Side-chain replacements in a nanobody against a CopG family protein

The starting design is a 126-residue nanobody that sits across the helices and neighbouring loops of its target, a ribbon-helix-helix protein of the CopG family from an Anaerolineae bacterium. All structures and binding effects described here come from computation rather than measurement.

Target sequence: MKMAEATRQLNIRIPESLIEELERIATEEQMDRTSVARKLLIEGVHRWRLAHALRLYEQGRITKERAAEMAGVSIYEILDELRQRGTVAQYGLEELREDLTLLRQRYRSK

Starting nanobody sequence: DVQLVESGGGLVQAGGSLRVSCAASGRTDDIKTVGWFRQAPGKEREFVAAIFLSFDLTYYADSVKGRFTISRDSAKNTVYLQMNSLKPEDTAVYYCAATHYRSFFLVRRDYGYQYWGQGTQVTVSS

A model of the two together, with the target as the first chain:
Amino acid sequence: MKMAEATRQLNIRIPESLIEELERIATEEQMDRTSVARKLLIEGVHRWRLAHALRLYEQGRITKERAAEMAGVSIYEILDELRQRGTVAQYGLEELREDLTLLRQRYRSK
Amino acid sequence: DVQLVESGGGLVQAGGSLRVSCAASGRTDDIKTVGWFRQAPGKEREFVAAIFLSFDLTYYADSVKGRFTISRDSAKNTVYLQMNSLKPEDTAVYYCAATHYRSFFLVRRDYGYQYWGQGTQVTVSS
Repeated sequence: MKMAEATRQLNIRIPESLIEELERIATEEQMDRTSVARKLLIEGVHRWRLAHALRLYEQGRITKERAAEMAGVSIYEILDELRQRGTVAQYGLEELREDLTLLRQRYRSK
Repeated sequence: DVQLVESGGGLVQAGGSLRVSCAASGRTDDIKTVGWFRQAPGKEREFVAAIFLSFDLTYYADSVKGRFTISRDSAKNTVYLQMNSLKPEDTAVYYCAATHYRSFFLVRRDYGYQYWGQGTQVTVSS
């Protein structure tokens, strides 16, 4: 396994109300405030990358497989995201059924 | 191309502690996410904890937050699950799972993981 990536400090100023929200989240999640902030930033950057790839897919510029490659996620993450967004415009019911069948088969066969 | 072997399961009294280990071998350099799942008899397999290795970013099921800690030793290609304050409800077969994908959005879903171990039994007596 690879070592964790090196880190360095980021100095930013944020609104007091956001700090208070981070403290509430920290209490709920049983984490310290800095760990919450770090986690949310990492997730946000990766969600932006996924959203960017999906925008290209929805525009018909790339396939769903290419979108997964661009975002660095599995095809199953793309399919789950498309299901959540209700995006079926470029994707017929038969294609959706086929993709869901493959997903179920992979899940059961591990 | 990746093999996962769990160890460290056993019988422990309620309130006790146990550490289970997941040793990875094969093409381990590209593993990005390791997770723990568990399955009690007659129940669906459920998510326990996961670690995204690049950032040591961790995720926990609500039922184990504050009691369980996931960690790793990259030199040994091993991921650990430290289980404290064990309850009879924690009794299950614990499975290690891994994937070459980040799995941020499927971290809690078993279908987001490509490789699985055989499992180790954890039994918590009341």

Numbering is sequential along each chain and follows no antibody scheme. The binder's CDR2 lies along the target helix bearing Arg38, Lys39, Ile42, Glu43 and His46. CDR3 covers the same helix from Ile42 to Leu50 and reaches a second patch between Val73 and Asp80. The binder's framework and the start of CDR2 hold the target's N-terminal residues, while framework Lys65 forms a salt bridge with target Glu29. Each candidate is made from, and compared with, the best design so far, called the working design.

The first candidate carries Arg102→Tyr in CDR3, and predicted binding improves relative to the starting design. The arginine hydrogen-bonds to and rests on target His46, but it also puts a positive charge near target Arg49. The tyrosine only grazes target His46, Gly72, Val73 and Glu77, while binder Phe104 gains contact with target Glu43. With so little direct contact from the new ring, relief of charge repulsion is a plausible source of the gain. Tyr102 enters the working design.

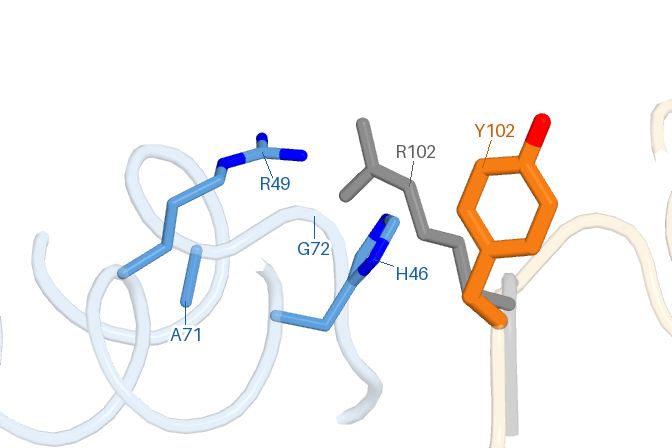
Arg102→Tyr near target His46, Arg49, Ala71 and Gly72, with the old side chain in gray, the new one in orange and target residues in blue. These views use one predicted model apiece and draw its polar contacts as dashes; a bond that most other predictions lack is treated as absent in the text.

With Asp29→Glu/Asp56→Tyr/Leu106→Val in place, binding is predicted to be much weaker than for the working design. In CDR1, Asp29 hydrogen-bonds to the backbone of target Met1, a bond the longer glutamate does not make. Position 56 in CDR2 trades a marginal contact with target Ala4 for one with Arg38. In CDR3, Leu106 lies against target Tyr76, Glu77 and Asp80, whereas valine reaches only Glu77. Binder Ser54 and Ser74 also lose contacts with the target's N-terminus. The decline cannot be assigned to any one replacement, and none is kept.

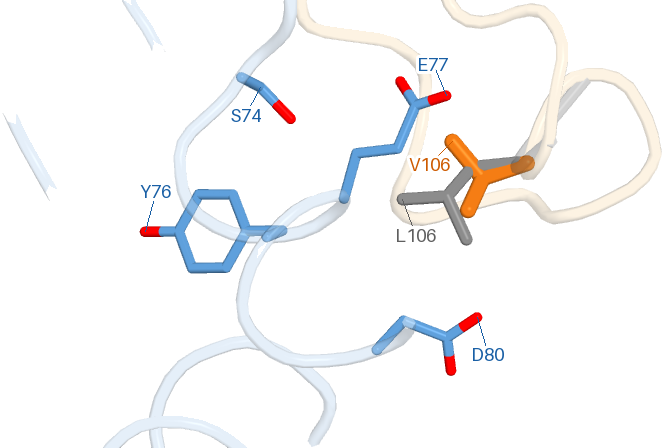
Leu106→Val beside target Ser74, Tyr76, Glu77 and Asp80.

For the Phe55→Ile/Asp56→Glu/Phe105→Ile variant, the predicted affinity declines. Ile55 keeps the backbone hydrogen bond to target Arg38 but lacks the ring's contacts with Ile42 and His46. Ile105 still meets target Leu50 and Glu77, with a backbone hydrogen bond to the latter, but no longer reaches Arg47. Glu56 settles against target Ala4, while binder Ser74 lets go of the N-terminus. Branched side chains may cover this helix less well than flat rings, although the three effects are not separated. The set is dropped.

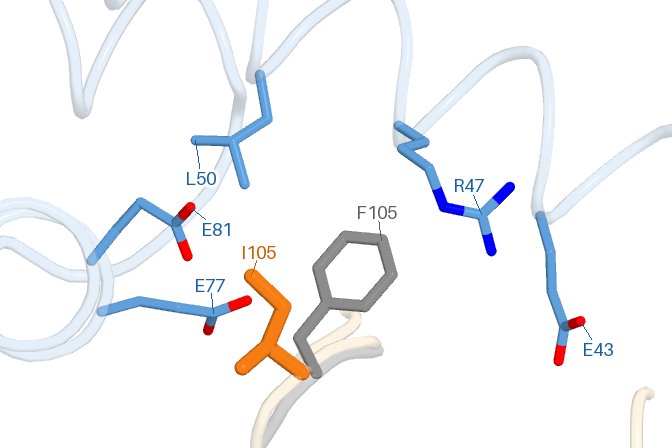
Phe105→Ile among target Glu43, Arg47, Leu50, Glu77 and Glu81.

The replacement Leu57→Thr in CDR2 sharply weakens predicted binding relative to the working design. Leucine lies against target Lys39 and Ile42, and with threonine the complex can no longer be modelled reliably. A shorter, more polar side chain probably cannot cover the nonpolar surface offered by Ile42 and the hydrocarbon stem of Lys39. Leu57 stays.

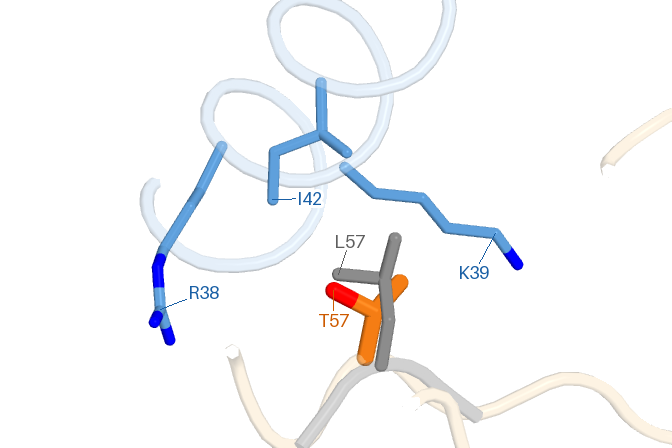
Leu57→Thr next to target Arg38, Lys39 and Ile42.

With Gly112→Met in CDR3, modelled binding is weaker than for the working design. The glycine has no consistent contact with the target, and methionine merely brushes target Ser74 and Tyr76. These contacts do not explain the loss. Glycine can adopt backbone angles that other residues cannot, so it may help to shape the loop, and it is retained.

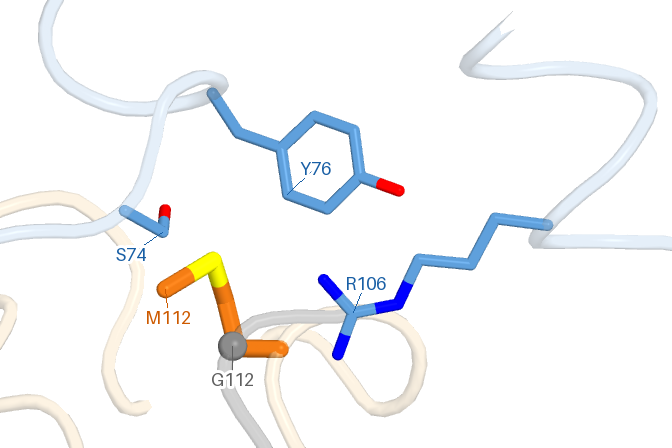
Gly112→Met with target Ser74, Tyr76 and Arg106.

For the Asp56→Glu/Leu57→Thr/Ser103→Leu variant, the computed affinity falls steeply. Asp56 and the CDR3 residue Ser103 have only slight contact with target Ala4 and Glu77, respectively, whereas Leu57 covers target Lys39 and Ile42. The variant has no dependable binding pose. Because Leu57→Thr has that effect alone, it could account for the result, which says little about the other two replacements. All three are discarded.

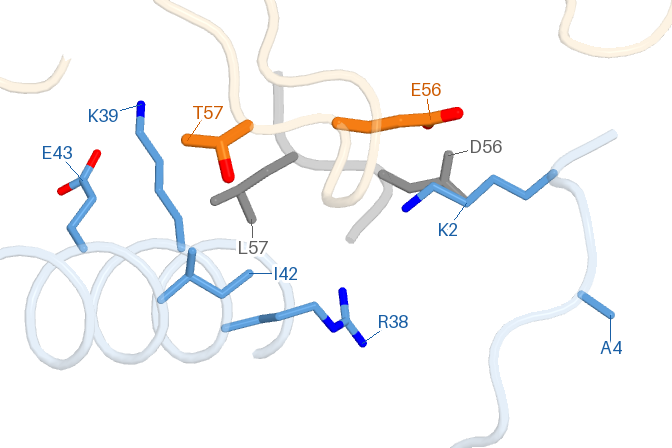
Leu57→Thr and Asp56→Glu near target Lys2, Ala4, Arg38, Lys39, Ile42 and Glu43.

The combination Asp29→Tyr/Ser103→Gly/Phe104→Ser greatly weakens predicted binding relative to the working design. It removes the aspartate that bonds to the backbone of target Met1, a serine at the edge of target Glu77, and a CDR3 ring that spans target Ile42, Glu43 and His46. No trustworthy arrangement of the complex emerges. Loss of the ring is a reasonable suspect, since serine offers almost no nonpolar surface, but this candidate does not isolate it. The working design stands.

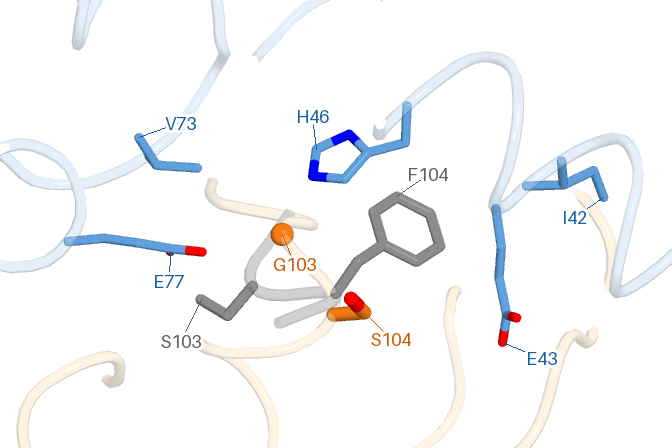
Phe104→Ser and Ser103→Gly with target Ile42, Glu43, His46, Val73 and Glu77.

With Phe104→Arg as the only replacement, binding is expected to be far weaker than for the working design. The phenylalanine's seat on target Ile42, Glu43 and His46 gives way to an uncertain pose. Arginine could in principle pair with Glu43, but it would also bring a charge onto Ile42 and into the vicinity of target Arg47. Together with the serine variant, this suggests that the position needs a bulky nonpolar side chain. Phe104 is kept.

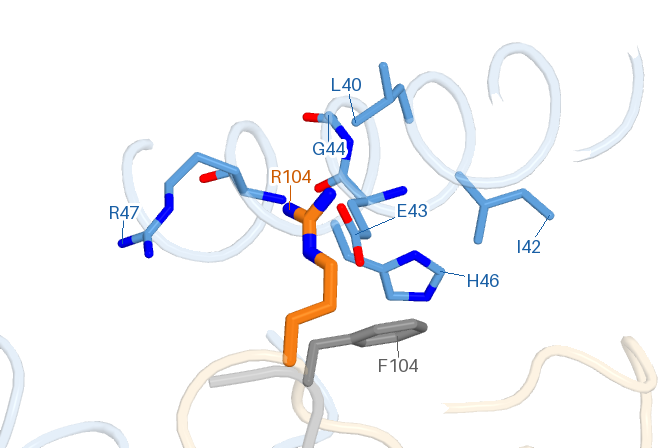
Phe104→Arg laid onto the earlier design's pose, among target Ile42, Glu43, His46 and Arg47.

For the Phe55→Tyr variant, the predicted affinity improves. Tyrosine preserves the backbone hydrogen bond to target Arg38 and the ring contacts with Ile42 and His46, and it adds a hydrogen bond to His46. Binder Tyr102 now also rests on His46 and forms a backbone-to-backbone hydrogen bond with target Gly72, although binder Leu106 loses contact with target Asp80. The hydroxyl appears to supply a polar partner for the histidine without sacrificing the aromatic surface that isoleucine lacked. Tyr55 joins Tyr102 in the working design.

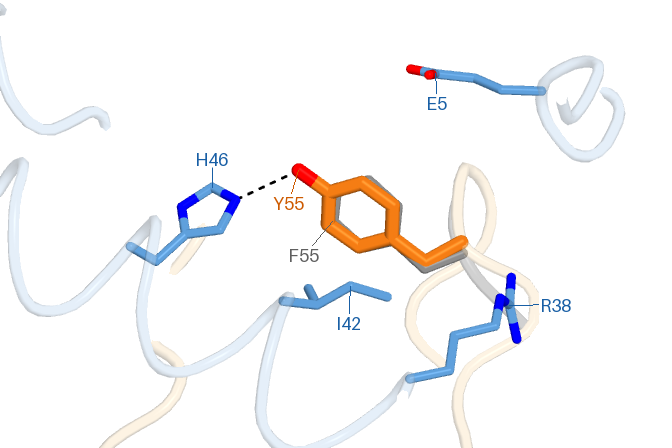
Phe55→Tyr beside target Glu5, Arg38, Ile42 and His46.

Applied to this updated working design, Gly112→Met weakens predicted binding. Glycine only skims target Arg106, whereas methionine lies against target Tyr76, and binder Leu106 regains target Asp80. However, binder Tyr102 loses its hold on target His46 and Gly72, and binder Asp29 loses its bond to target Met1. The added side chain may gain a local contact at the cost of shifting the rest of the interface. Gly112 remains.

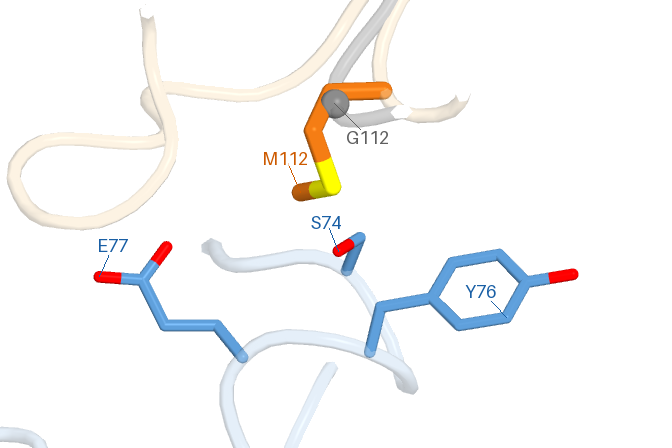
Gly112→Met near target Ser74, Tyr76 and Glu77.

With Phe105→Leu in place, computed binding is weaker than for the working design. In this complex the phenylalanine touches both target Arg47 and Glu77, while leucine keeps only Glu77. The backbone hydrogen bond between binder Tyr102 and target Gly72 also disappears. The earlier isoleucine missed Arg47 too, which suggests that the reach and flat face of a ring matter here beyond hydrophobicity alone. Phe105 is retained.

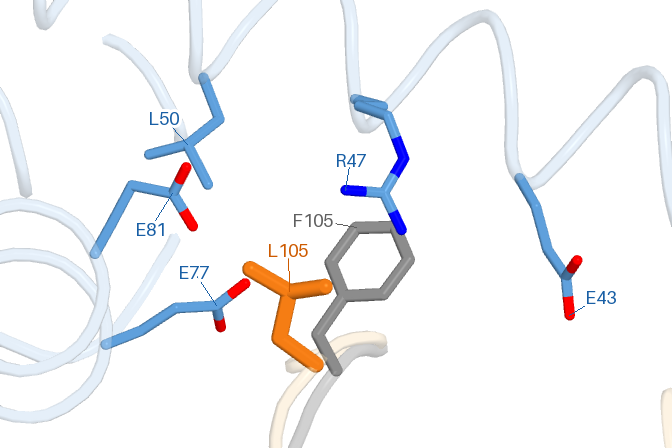
Phe105→Leu among target Glu43, Arg47, Leu50, Glu77 and Glu81.

For the Asp29→Ser/Ser54→Glu/Leu106→Ser variant, the modelled affinity improves. Ser106 hydrogen-bonds to target Glu77, where leucine only leaned against it, and a small hydroxyl group is a reasonable match for this acidic patch. Binder Tyr102 and Tyr111 gain contacts with target Gly72 and Tyr76, respectively. The other changes look less helpful: Ser29 gives up the hydrogen bond to target Met1, and Glu54 keeps the backbone bond to target Glu5 but sets one negative charge near another. No candidate tests these replacements singly, so the gain belongs to the set, and all three are carried forward.

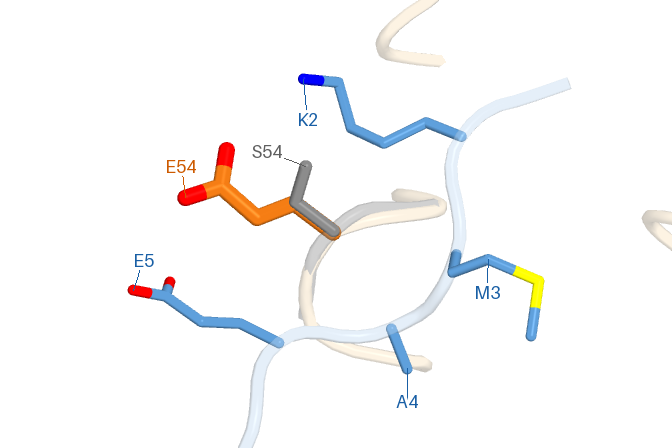
Ser54→Glu alongside target Lys2, Met3, Ala4 and Glu5.

The replacement Leu57→Ile leaves predicted binding essentially unchanged relative to the working design. Isoleucine covers target Lys39 and Ile42 as leucine does, and binder Tyr111 picks up a contact with target Glu77. Isoleucine branches at the same carbon as threonine, so the earlier loss more likely reflects size or polarity than branching. With no clear gain, Leu57 stays.

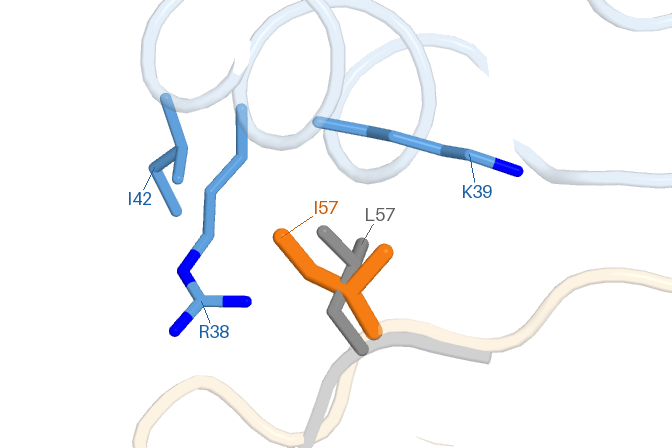
Leu57→Ile next to target Arg38, Lys39 and Ile42.

With Gly112→Met added to the Ser29/Glu54/Ser106 background, binding is predicted to be weaker than for the working design. Methionine reaches target Glu77, where glycine makes no lasting contact, but binder Thr28 and Asn77 lose contacts with target Met1. The methionine's partners differ from one background to the next while the outcome does not, which is consistent with a structural role for glycine. The replacement is not adopted.

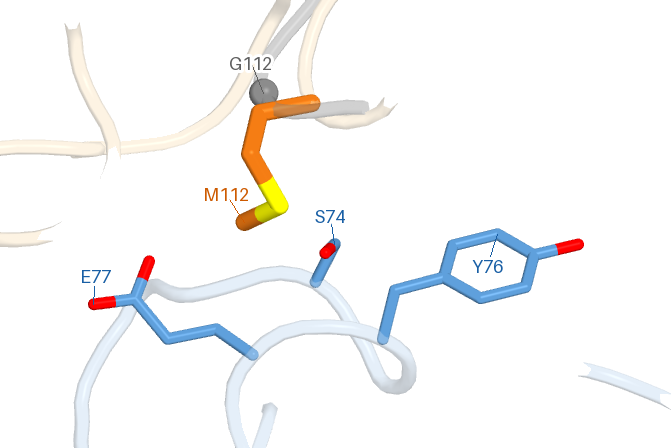
Gly112→Met with target Ser74, Tyr76 and Glu77.

For the His100→Lys variant, the computed affinity holds roughly steady. Neither side chain at this CDR3 position has a persistent contact with the target, so the added positive charge probably finds nothing to attract or repel. His100 is left in place.

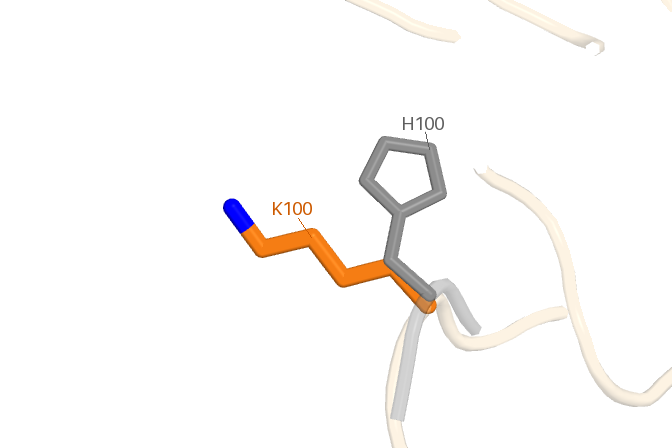
His100→Lys, with no target residue close enough to be drawn.

The replacement Leu57→Asp severely weakens predicted binding relative to the working design. The leucine's contacts with target Lys39 and Ile42 are lost to a complex that cannot be placed with confidence. Although aspartate is opposite in charge to Lys39, it is short, costly to strip of water and close to target Glu43. Threonine, isoleucine and aspartate together suggest that this site calls for nonpolar bulk. Leu57 is kept.

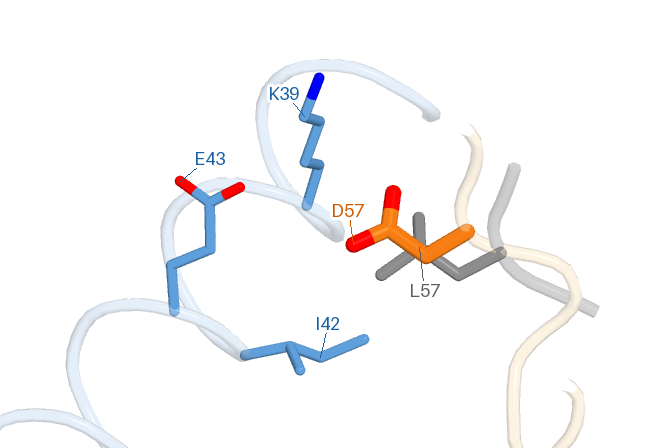
Leu57→Asp near target Lys39, Ile42 and Glu43.

The best design overall carries Asp29→Ser/Ser54→Glu/Phe55→Tyr/Arg102→Tyr/Leu106→Ser. It is predicted to bind far better than the starting design, and its interface is modelled with confidence.

Final nanobody sequence: DVQLVESGGGLVQAGGSLRVSCAASGRTSDIKTVGWFRQAPGKEREFVAAIFLEYDLTYYADSVKGRFTISRDSAKNTVYLQMNSLKPEDTAVYYCAATHYYSFFSVRRDYGYQYWGQGTQVTVSS

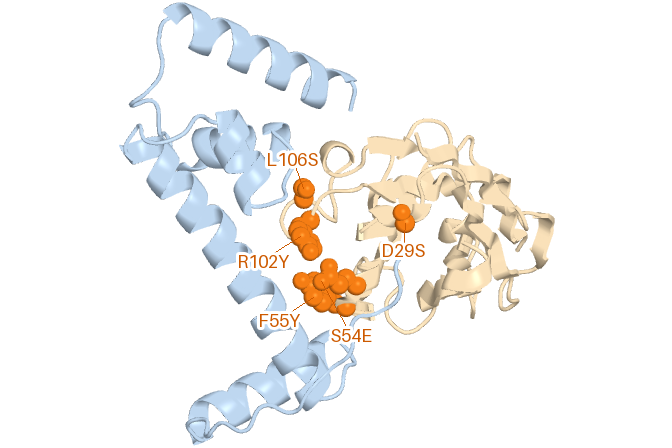
The whole final complex, with the target in pale blue, the binder in pale orange and side chains that differ from the start as orange spheres.

Against this target, the predictions favor nonpolar and aromatic coverage of the helix from Lys39 to Leu50. Binder position 57 does best with leucine or isoleucine against target Lys39 and Ile42, position 104 with phenylalanine over Ile42 and His46, and position 105 with phenylalanine reaching Arg47. Tyrosine is preferred at 55, where it hydrogen-bonds to target His46, and at 102, where it replaces a positive charge near target Arg49. Serine at 106 appears compatible with target Glu77, though its support, like that for Ser29 and Glu54, comes only from a combined change. The contacts of binder Tyr59 with target Glu43, of Tyr111 with Asp80, and of the framework with the N-terminus and Glu29 are present at both start and finish but are not tested directly. The predictions disfavor small polar or charged residues at 57, arginine at 102 or 104, aliphatic substitutes for the ring at 105, and methionine in place of Gly112.